User: The target is the bacterial 5-oxoprolinase subunit PxpB.

Target sequence: MLIPKQINEGFSIYSLCEYALTVSFGETISDHASYRINRLRKLLEQQPFTGFRSAVPAYTSLSAFFDPIEVHQSTLIGHSCFEKVSNYITDLESTPHKGTEQNNREITIPVCYEGDFGPDLNEVAAVHHMDVQEVIHLHTEAIYNVHMIGFVPGFAYLGGLPKALATPRKKSPRVQIPSGSIGIAGVQTGIYSLDTPGGWQIIGRTPLVMFDAQRKAPSLLSSGDRVTFERISAEEFEFHAKRSKP

Starting minibinder: RQPNFNFDPTKGDNVFKGFAEHVKREFEAVSEDDREMIIMTLESIKNYFLKYDKKLAKKFEKVIKELLQ

The predicted pose of the binder on its target:
Amino acid sequence: MLIPKQINEGFSIYSLCEYALTVSFGETISDHASYRINRLRKLLEQQPFTGFRSAVPAYTSLSAFFDPIEVHQSTLIGHSCFEKVSNYITDLESTPHKGTEQNNREITIPVCYEGDFGPDLNEVAAVHHMDVQEVIHLHTEAIYNVHMIGFVPGFAYLGGLPKALATPRKKSPRVQIPSGSIGIAGVQTGIYSLDTPGGWQIIGRTPLVMFDAQRKAPSLLSSGDRVTFERISAEEFEFHAKRSKP
Amino acid sequence: RQPNFNFDPTKGDNVFKGFAEHVKREFEAVSEDDREMIIMTLESIKNYFLKYDKKLAKKFEKVIKELLQ
Repeated sequence: MLIPKQINEGFSIYSLCEYALTVSFGETISDHASYRINRLRKLLEQQPFTGFRSAVPAYTSLSAFFDPIEVHQSTLIGHSCFEKVSNYITDLESTPHKGTEQNNREITIPVCYEGDFGPDLNEVAAVHHMDVQEVIHLHTEAIYNVHMIGFVPGFAYLGGLPKALATPRKKSPRVQIPSGSIGIAGVQTGIYSLDTPGGWQIIGRTPLVMFDAQRKAPSLLSSGDRVTFERISAEEFEFHAKRSKP
Repeated sequence: RQPNFNFDPTKGDNVFKGFAEHVKREFEAVSEDDREMIIMTLESIKNYFLKYDKKLAKKFEKVIKELLQ
């Protein structure tokens, strides 16, 4: 039961657990919600409250994680950790912040769509009554936004997939999908960051390393990044793979 | 199935605890096939971190064991 809840103009805040709360911007995936989520995330990272640990975006919400002992002991205004953090977030949302305008990075990701790099590409094309080249054209022409980094570290969920390419998950998921694989699931496209099982329709693969625990910024992509895909050959894939190896 | 709550495991113990509770709820709510997928995914993440962060890998291993009990 989500006992603590605060309803505000255009968002609500729920207790997720004693170490976290969730700020909901609605129930519908939208560019407006994505903008507000990313803005709040950046604000919290730039102006953290005492005890703040991280902010984790989802499709329509942002979850703030914190150390409840530090929050409890802080000078934040509120009777409980939930109230203290909720009040802080509400104040951030209601205050103009000139330095928080999004300066989104634009990132081009090389993708090889050939052969075994895209094992589901022919099936995706067939389902939509397209040839493979049309699928690749639509996928590379679109501009994508990173909505969130997901359950698997560094796995980027991207918005902006053309409706013509929307394809349900596979009925029989693969036991292992290579890191860098580019997939489609429903109305989303995304990039596998680690070798994991999965049911996304795999149409290509990038030689870029999406997550590296030893890198200063372990995830290559961040929420709010703008992404385009650029088609490369298998030979170009191997060239990039050598340069991108950690 | 898209969890409303995702996490970055490098962000500390409280974030990991929230993740673990979320995964447990999802595991209990989904089909047997989806449960197997969750376990296999967690094993893959654990195996990745065995090389880079053994403490974190042990945390994932503990979650896996709790789900399978």

Reply: All structures and binding outcomes here are predictions from modeled complexes, not measurements.

User: Tyr48, in the binder's second helix, lies against target Leu194, Phe211 and Ala213 and hydrogen-bonds to the Ala213 backbone. Does Y48F gain binding?

Reply: No, predicted binding drops sharply, so the start remains the working design. The variant has no reliable pose. Phenylalanine lacks only the hydroxyl, which suggests that the hydrogen bond is an anchor.

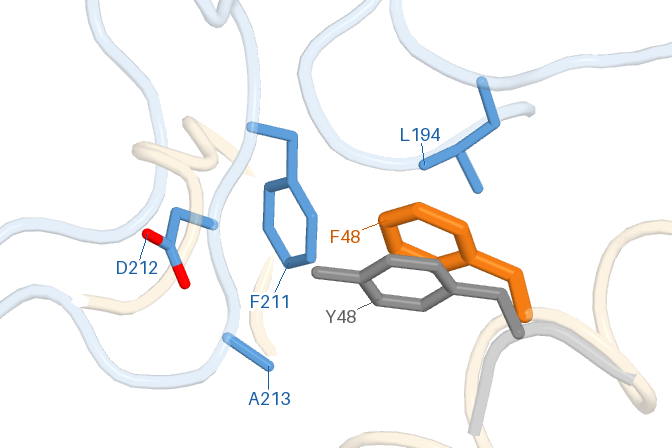
Y48F overlaid on the earlier pose, with the old side chain gray, the new one orange, and target residues including Phe211 and Ala213 blue. Here and below, any dashes link polar atoms that lie close in one sampled model; the description keeps to bonds found in a majority of the models.

User: Binder Ile45, a turn from Tyr48, touches target Val152 and Pro153. Is I45M/Y48W better, worse or a tie?

Reply: Much worse in the prediction, with no dependable placement. Tryptophan may be too bulky and methionine too flexible, but their effects cannot be separated.

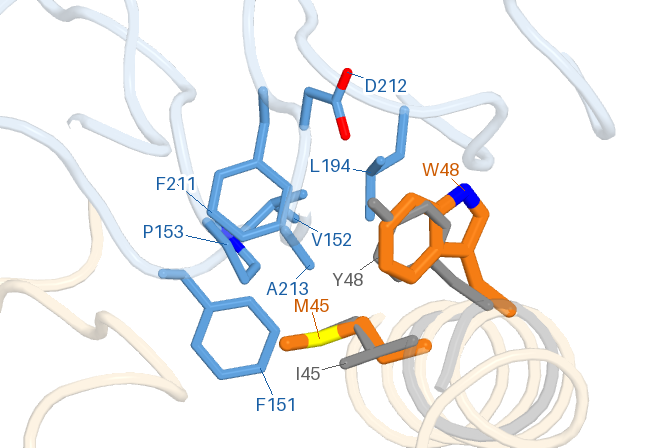
I45M/Y48W near target Val152, Pro153, Phe211 and Ala213.

User: Asn6, in the binder's opening loop, grazes target Met148, Ile149 and Gly150. Does N6S help or harm?

Reply: It helps predicted binding and joins the working design. Ser6 keeps those light contacts and also brushes target Val56 and Pro57. A smaller side chain probably fits more easily between these target segments.

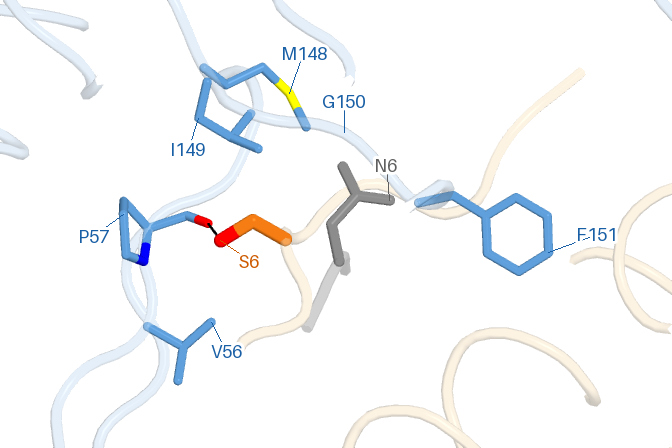
N6S among target Val56, Pro57, Met148 and Ile149.

User: Thr41, in the binder's second helix, meets target Phe151 and Thr196. Does T41F bind less well?

Reply: Yes, it is predicted to bind far less well, so threonine stays. No convincing pose emerges, perhaps because a ring cannot fit where the helix approaches these target loops.

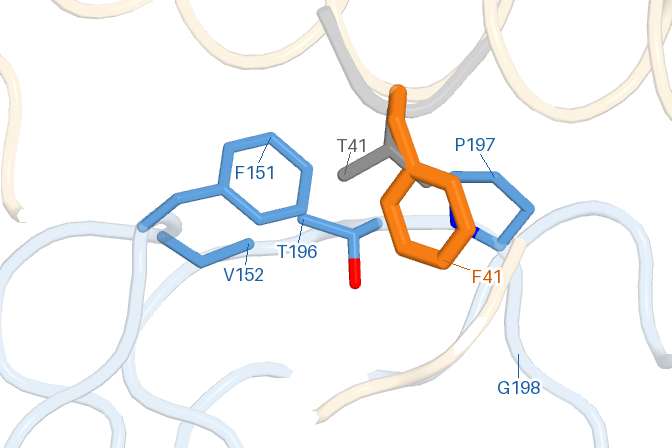
T41F beside target Phe151, Thr196 and Pro197.

User: The binder's first helix sets Phe19 against target Phe151, and its second sets Phe49 against target Pro153 and Phe211. Does F19P/F49I outperform the working design?

Reply: No, it is predicted to underperform badly, and its placement is uncertain. Two aromatic rings disappear at once, and proline, lacking a backbone NH, may also disrupt the first helix.

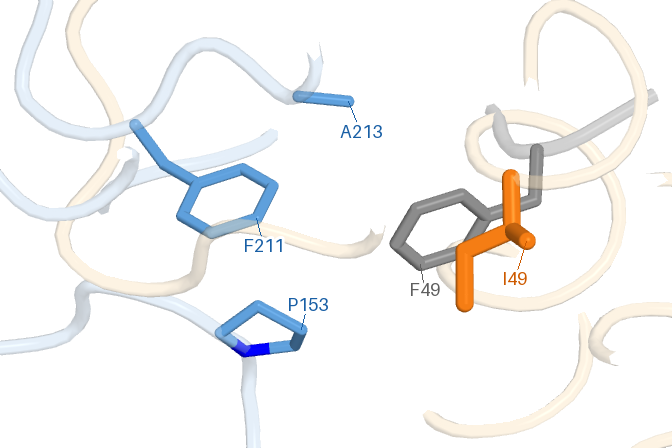
F49I overlaid on the earlier pose, near target Pro153 and Phe211.

User: Binder loop residue Lys11 has no consistent contact, while Asn14 in the first helix touches target Tyr19. How is binding affected by K11N/N14M?

Reply: Hardly at all in the prediction, so neither mutation is kept. Asn11 skims target Val56, and Met14 reaches target Tyr19, Arg53 and Phe66. The contacts do not explain the absence of a gain.

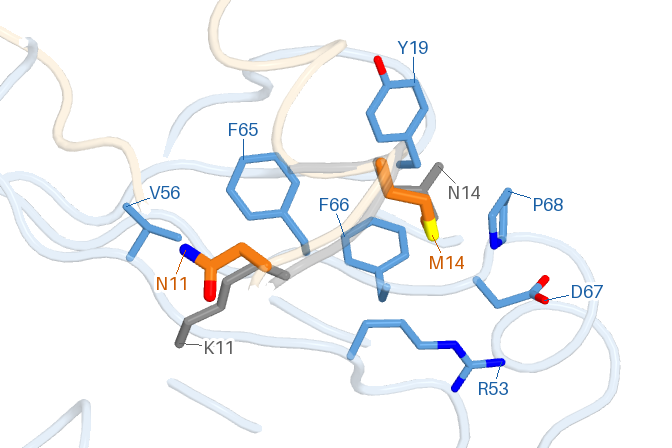
K11N/N14M near target Tyr19, Arg53, Val56 and Phe66.

User: Pro3 in the binder's loop contacts target Phe151, and Met40 in its second helix contacts target Val175 and Pro197. Is P3W/M40W a gain-of-binding variant?

Reply: No, the computed effect is neutral, and the working design stands. Trp3 still meets Phe151, while Trp40 retains only Pro197. The larger rings apparently find little extra surface to cover.

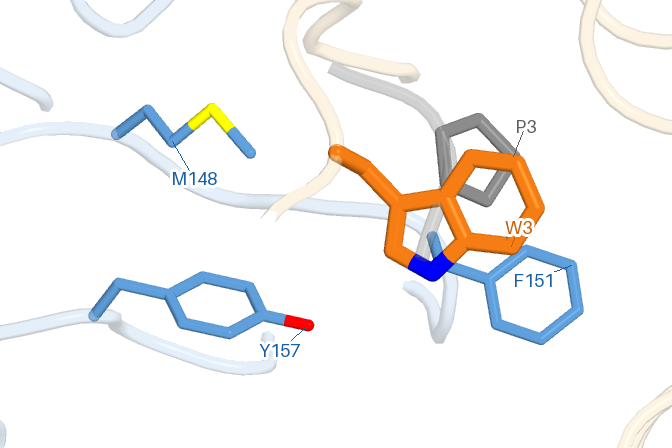
P3W beside target Met148, Phe151 and Tyr157.

User: Binder loop residue Phe7 brushes target Gly150 and Phe151, and Leu42 in the second helix rests on that same Phe151. Is F7L/L42F better, worse or a tie?

Reply: Far worse, by prediction, and it is dropped. Phe42 still touches Phe151, but the binder shifts: Leu7 only grazes target Val56, and binder Pro3 and Val23 lose Phe151. The added bulk at 42 may crowd the cluster around that ring.

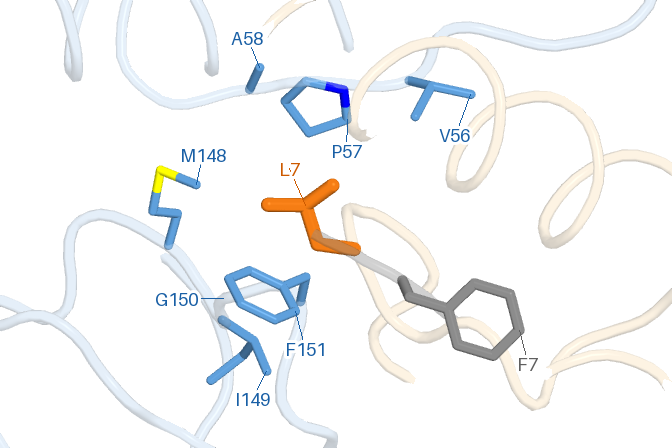
F7L near target Val56, Gly150 and Phe151.

User: In the binder's loop, Gln2 touches and hydrogen-bonds to target Tyr157, and Phe5 leans on target Ala58. Does Q2L/F5V help or harm?

Reply: It helps in the model, and both mutations carry forward. Leu2 contacts target Phe151. The backbones of binder Val5 and Phe7 now hydrogen-bond to those of target Phe151 and Gly150, respectively. Binder Asn4 bonds to the target's Tyr59 backbone, and Phe7 reaches target Pro153. Valine favors extended backbones and may encourage this pairing, though neither mutation is tested alone.

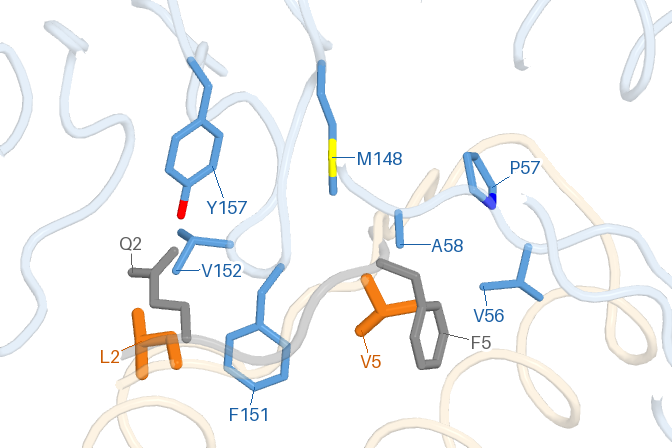
Q2L/F5V near target Ala58, Phe151 and Tyr157.

User: With binder Phe7 now engaging target Gly150 and Pro153, does F7L alone bind less well?

Reply: No, it is expected to bind about as well, and Phe7 stays. Leu7 only lightly touches target Gly150, Phe151 and Pro153, so the ring seems dispensable. That points toward L42F in the earlier loss, although the loop sat differently in that step.

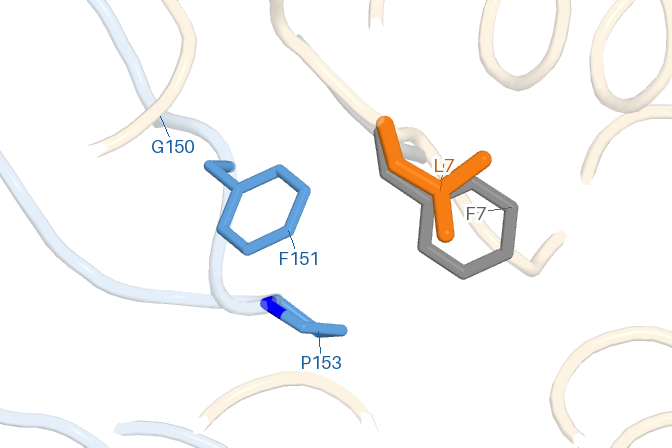
F7L beside target Gly150, Phe151 and Pro153.

User: In the binder's first helix, Phe19 meets target Phe151 and Arg25 meets target Leu16. Does F19Y/R25L outperform the working design?

Reply: No, they are predicted to perform alike, so nothing changes. Both contacts persist, and Tyr19 adds a hydrogen bond to the Phe151 backbone. That bond may merely repay the cost of taking a hydroxyl out of water.

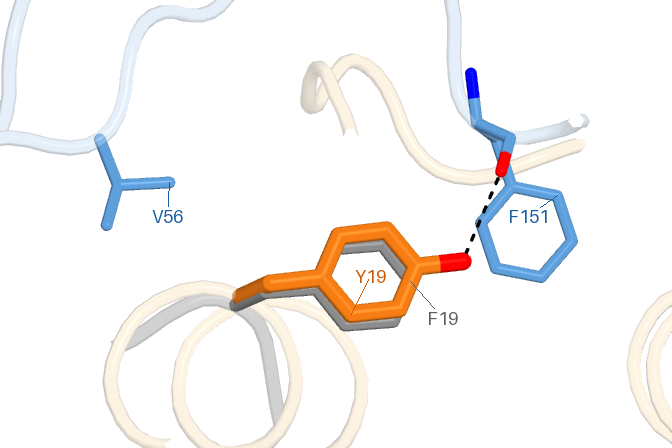
F19Y with target Val56 and Phe151.

User: Binder Leu2 touches target Phe151, while His22 in the first helix just reaches target Ser63 and Phe65. How is binding affected by L2Q/H22L?

Reply: Positively, the prediction says, and this becomes the working design. Gln2 regains its bond to target Tyr157 and contacts Phe151 and Phe155. Leu22 settles against target Val56, Ser63 and Phe65, and binder Arg25 bonds to the target's Leu16 backbone. Leucine probably suits this largely nonpolar strand surface better than histidine, though either mutation could contribute.

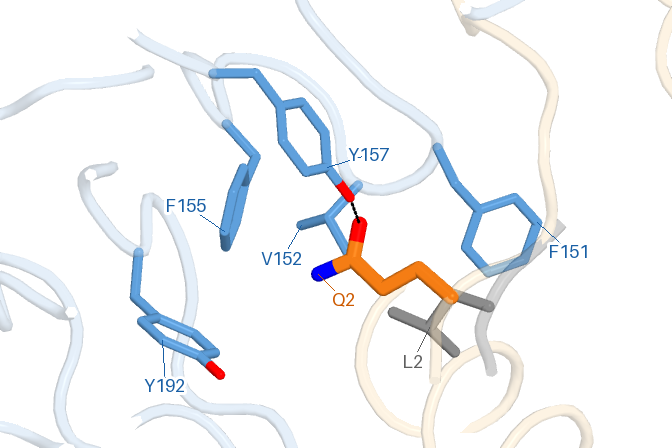
L2Q among target Phe151, Phe155 and Tyr157.

User: Binder Leu22 now covers that surface, and Met40 touches target Pro197. Is L22M/M40L better, worse or a tie?

Reply: A predicted tie, so neither is adopted. Met22 keeps target Ser63 and Phe65 and trades Val56 for Leu16, while Leu40 scarcely reaches Pro197. Either nonpolar side chain seems adequate at 22, and the contact at 40 appears secondary.

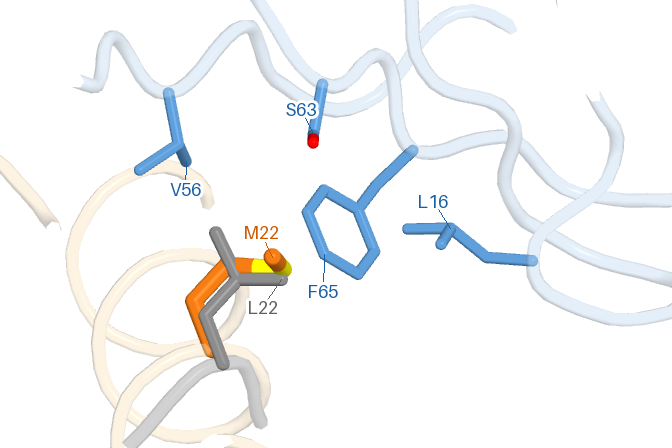
L22M against target Leu16, Val56, Ser63 and Phe65.

User: In the binder's second helix, Phe49 contacts target Pro153 and Phe211, and Tyr52 contacts target Ala213 and Gln214. Does F49L/Y52F gain binding?

Reply: No, modeled binding is about the same, and the working design holds. Leu49 only brushes Ala213, and Phe52 keeps Gln214. Binder Tyr48 loses its packing against Ala213, while binder Pro9 gains target Pro218, perhaps compensating. This tolerance hints that proline was the larger problem in F19P/F49I, though leucine and isoleucine need not behave alike.

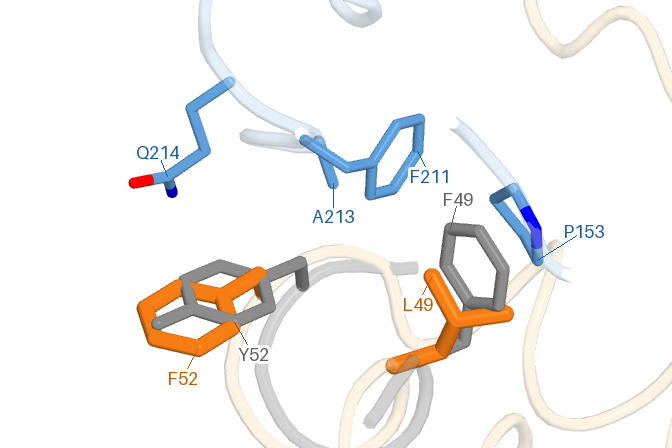
F49L/Y52F near target Pro153, Phe211, Ala213 and Gln214.

User: Binder Gln2 bonds to target Tyr157 and touches Phe151 and Phe155. Ser44, in the second helix, bonds to the target's Asp195 backbone and touches Thr196. Does Q2M/S44A help or harm?

Reply: Neither, really, in the prediction, so both are left out. Met2 keeps only Phe151, and Ala44 skims Asp195 and Thr196. Both hydrogen bonds vanish, suggesting that they contribute little net stability.

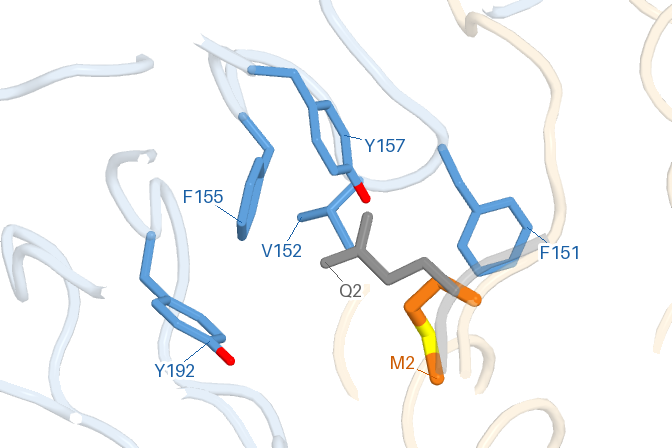
Q2M near target Phe151, Phe155 and Tyr157.

User: Which design is best overall, and what does this target want?

Reply: The best carries F5V/N6S/H22L, with position 2 back to glutamine, and is predicted to bind far better than the start.

Final sequence: RQPNVSFDPTKGDNVFKGFAELVKREFEAVSEDDREMIIMTLESIKNYFLKYDKKLAKKFEKVIKELLQ

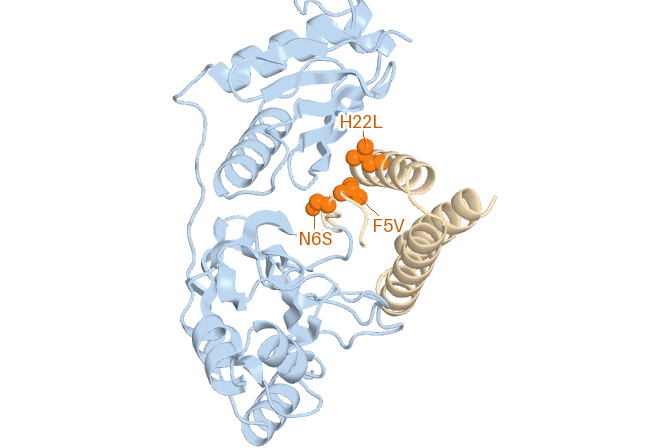
The final complex, with the target pale blue, the binder pale orange and side chains that differ from the start as orange spheres.

The predictions favor a binder that surrounds target Phe151 with close-fitting, largely nonpolar side chains: Pro3, Phe19, Val23, Thr41, Leu42 and Ile45. They favor tyrosine at binder position 48, with its hydroxyl bonded to the target's Ala213 backbone. In the binder's loop, compact Val5 and Ser6 accompany backbone pairing with target Pro57, Gly150 and Phe151. At binder position 22, leucine or methionine suits the surface around target Phe65.

Binder positions 2, 7, 40, 44, 49 and 52 appear more forgiving, and an extra contact or hydrogen bond does not ensure a gain. The predictions argue most directly against removing the Tyr48 hydroxyl or placing a large ring at 41. Less certainly, because the mutations came in pairs, they also disfavor tryptophan at 48, phenylalanine at 42 and proline at 19.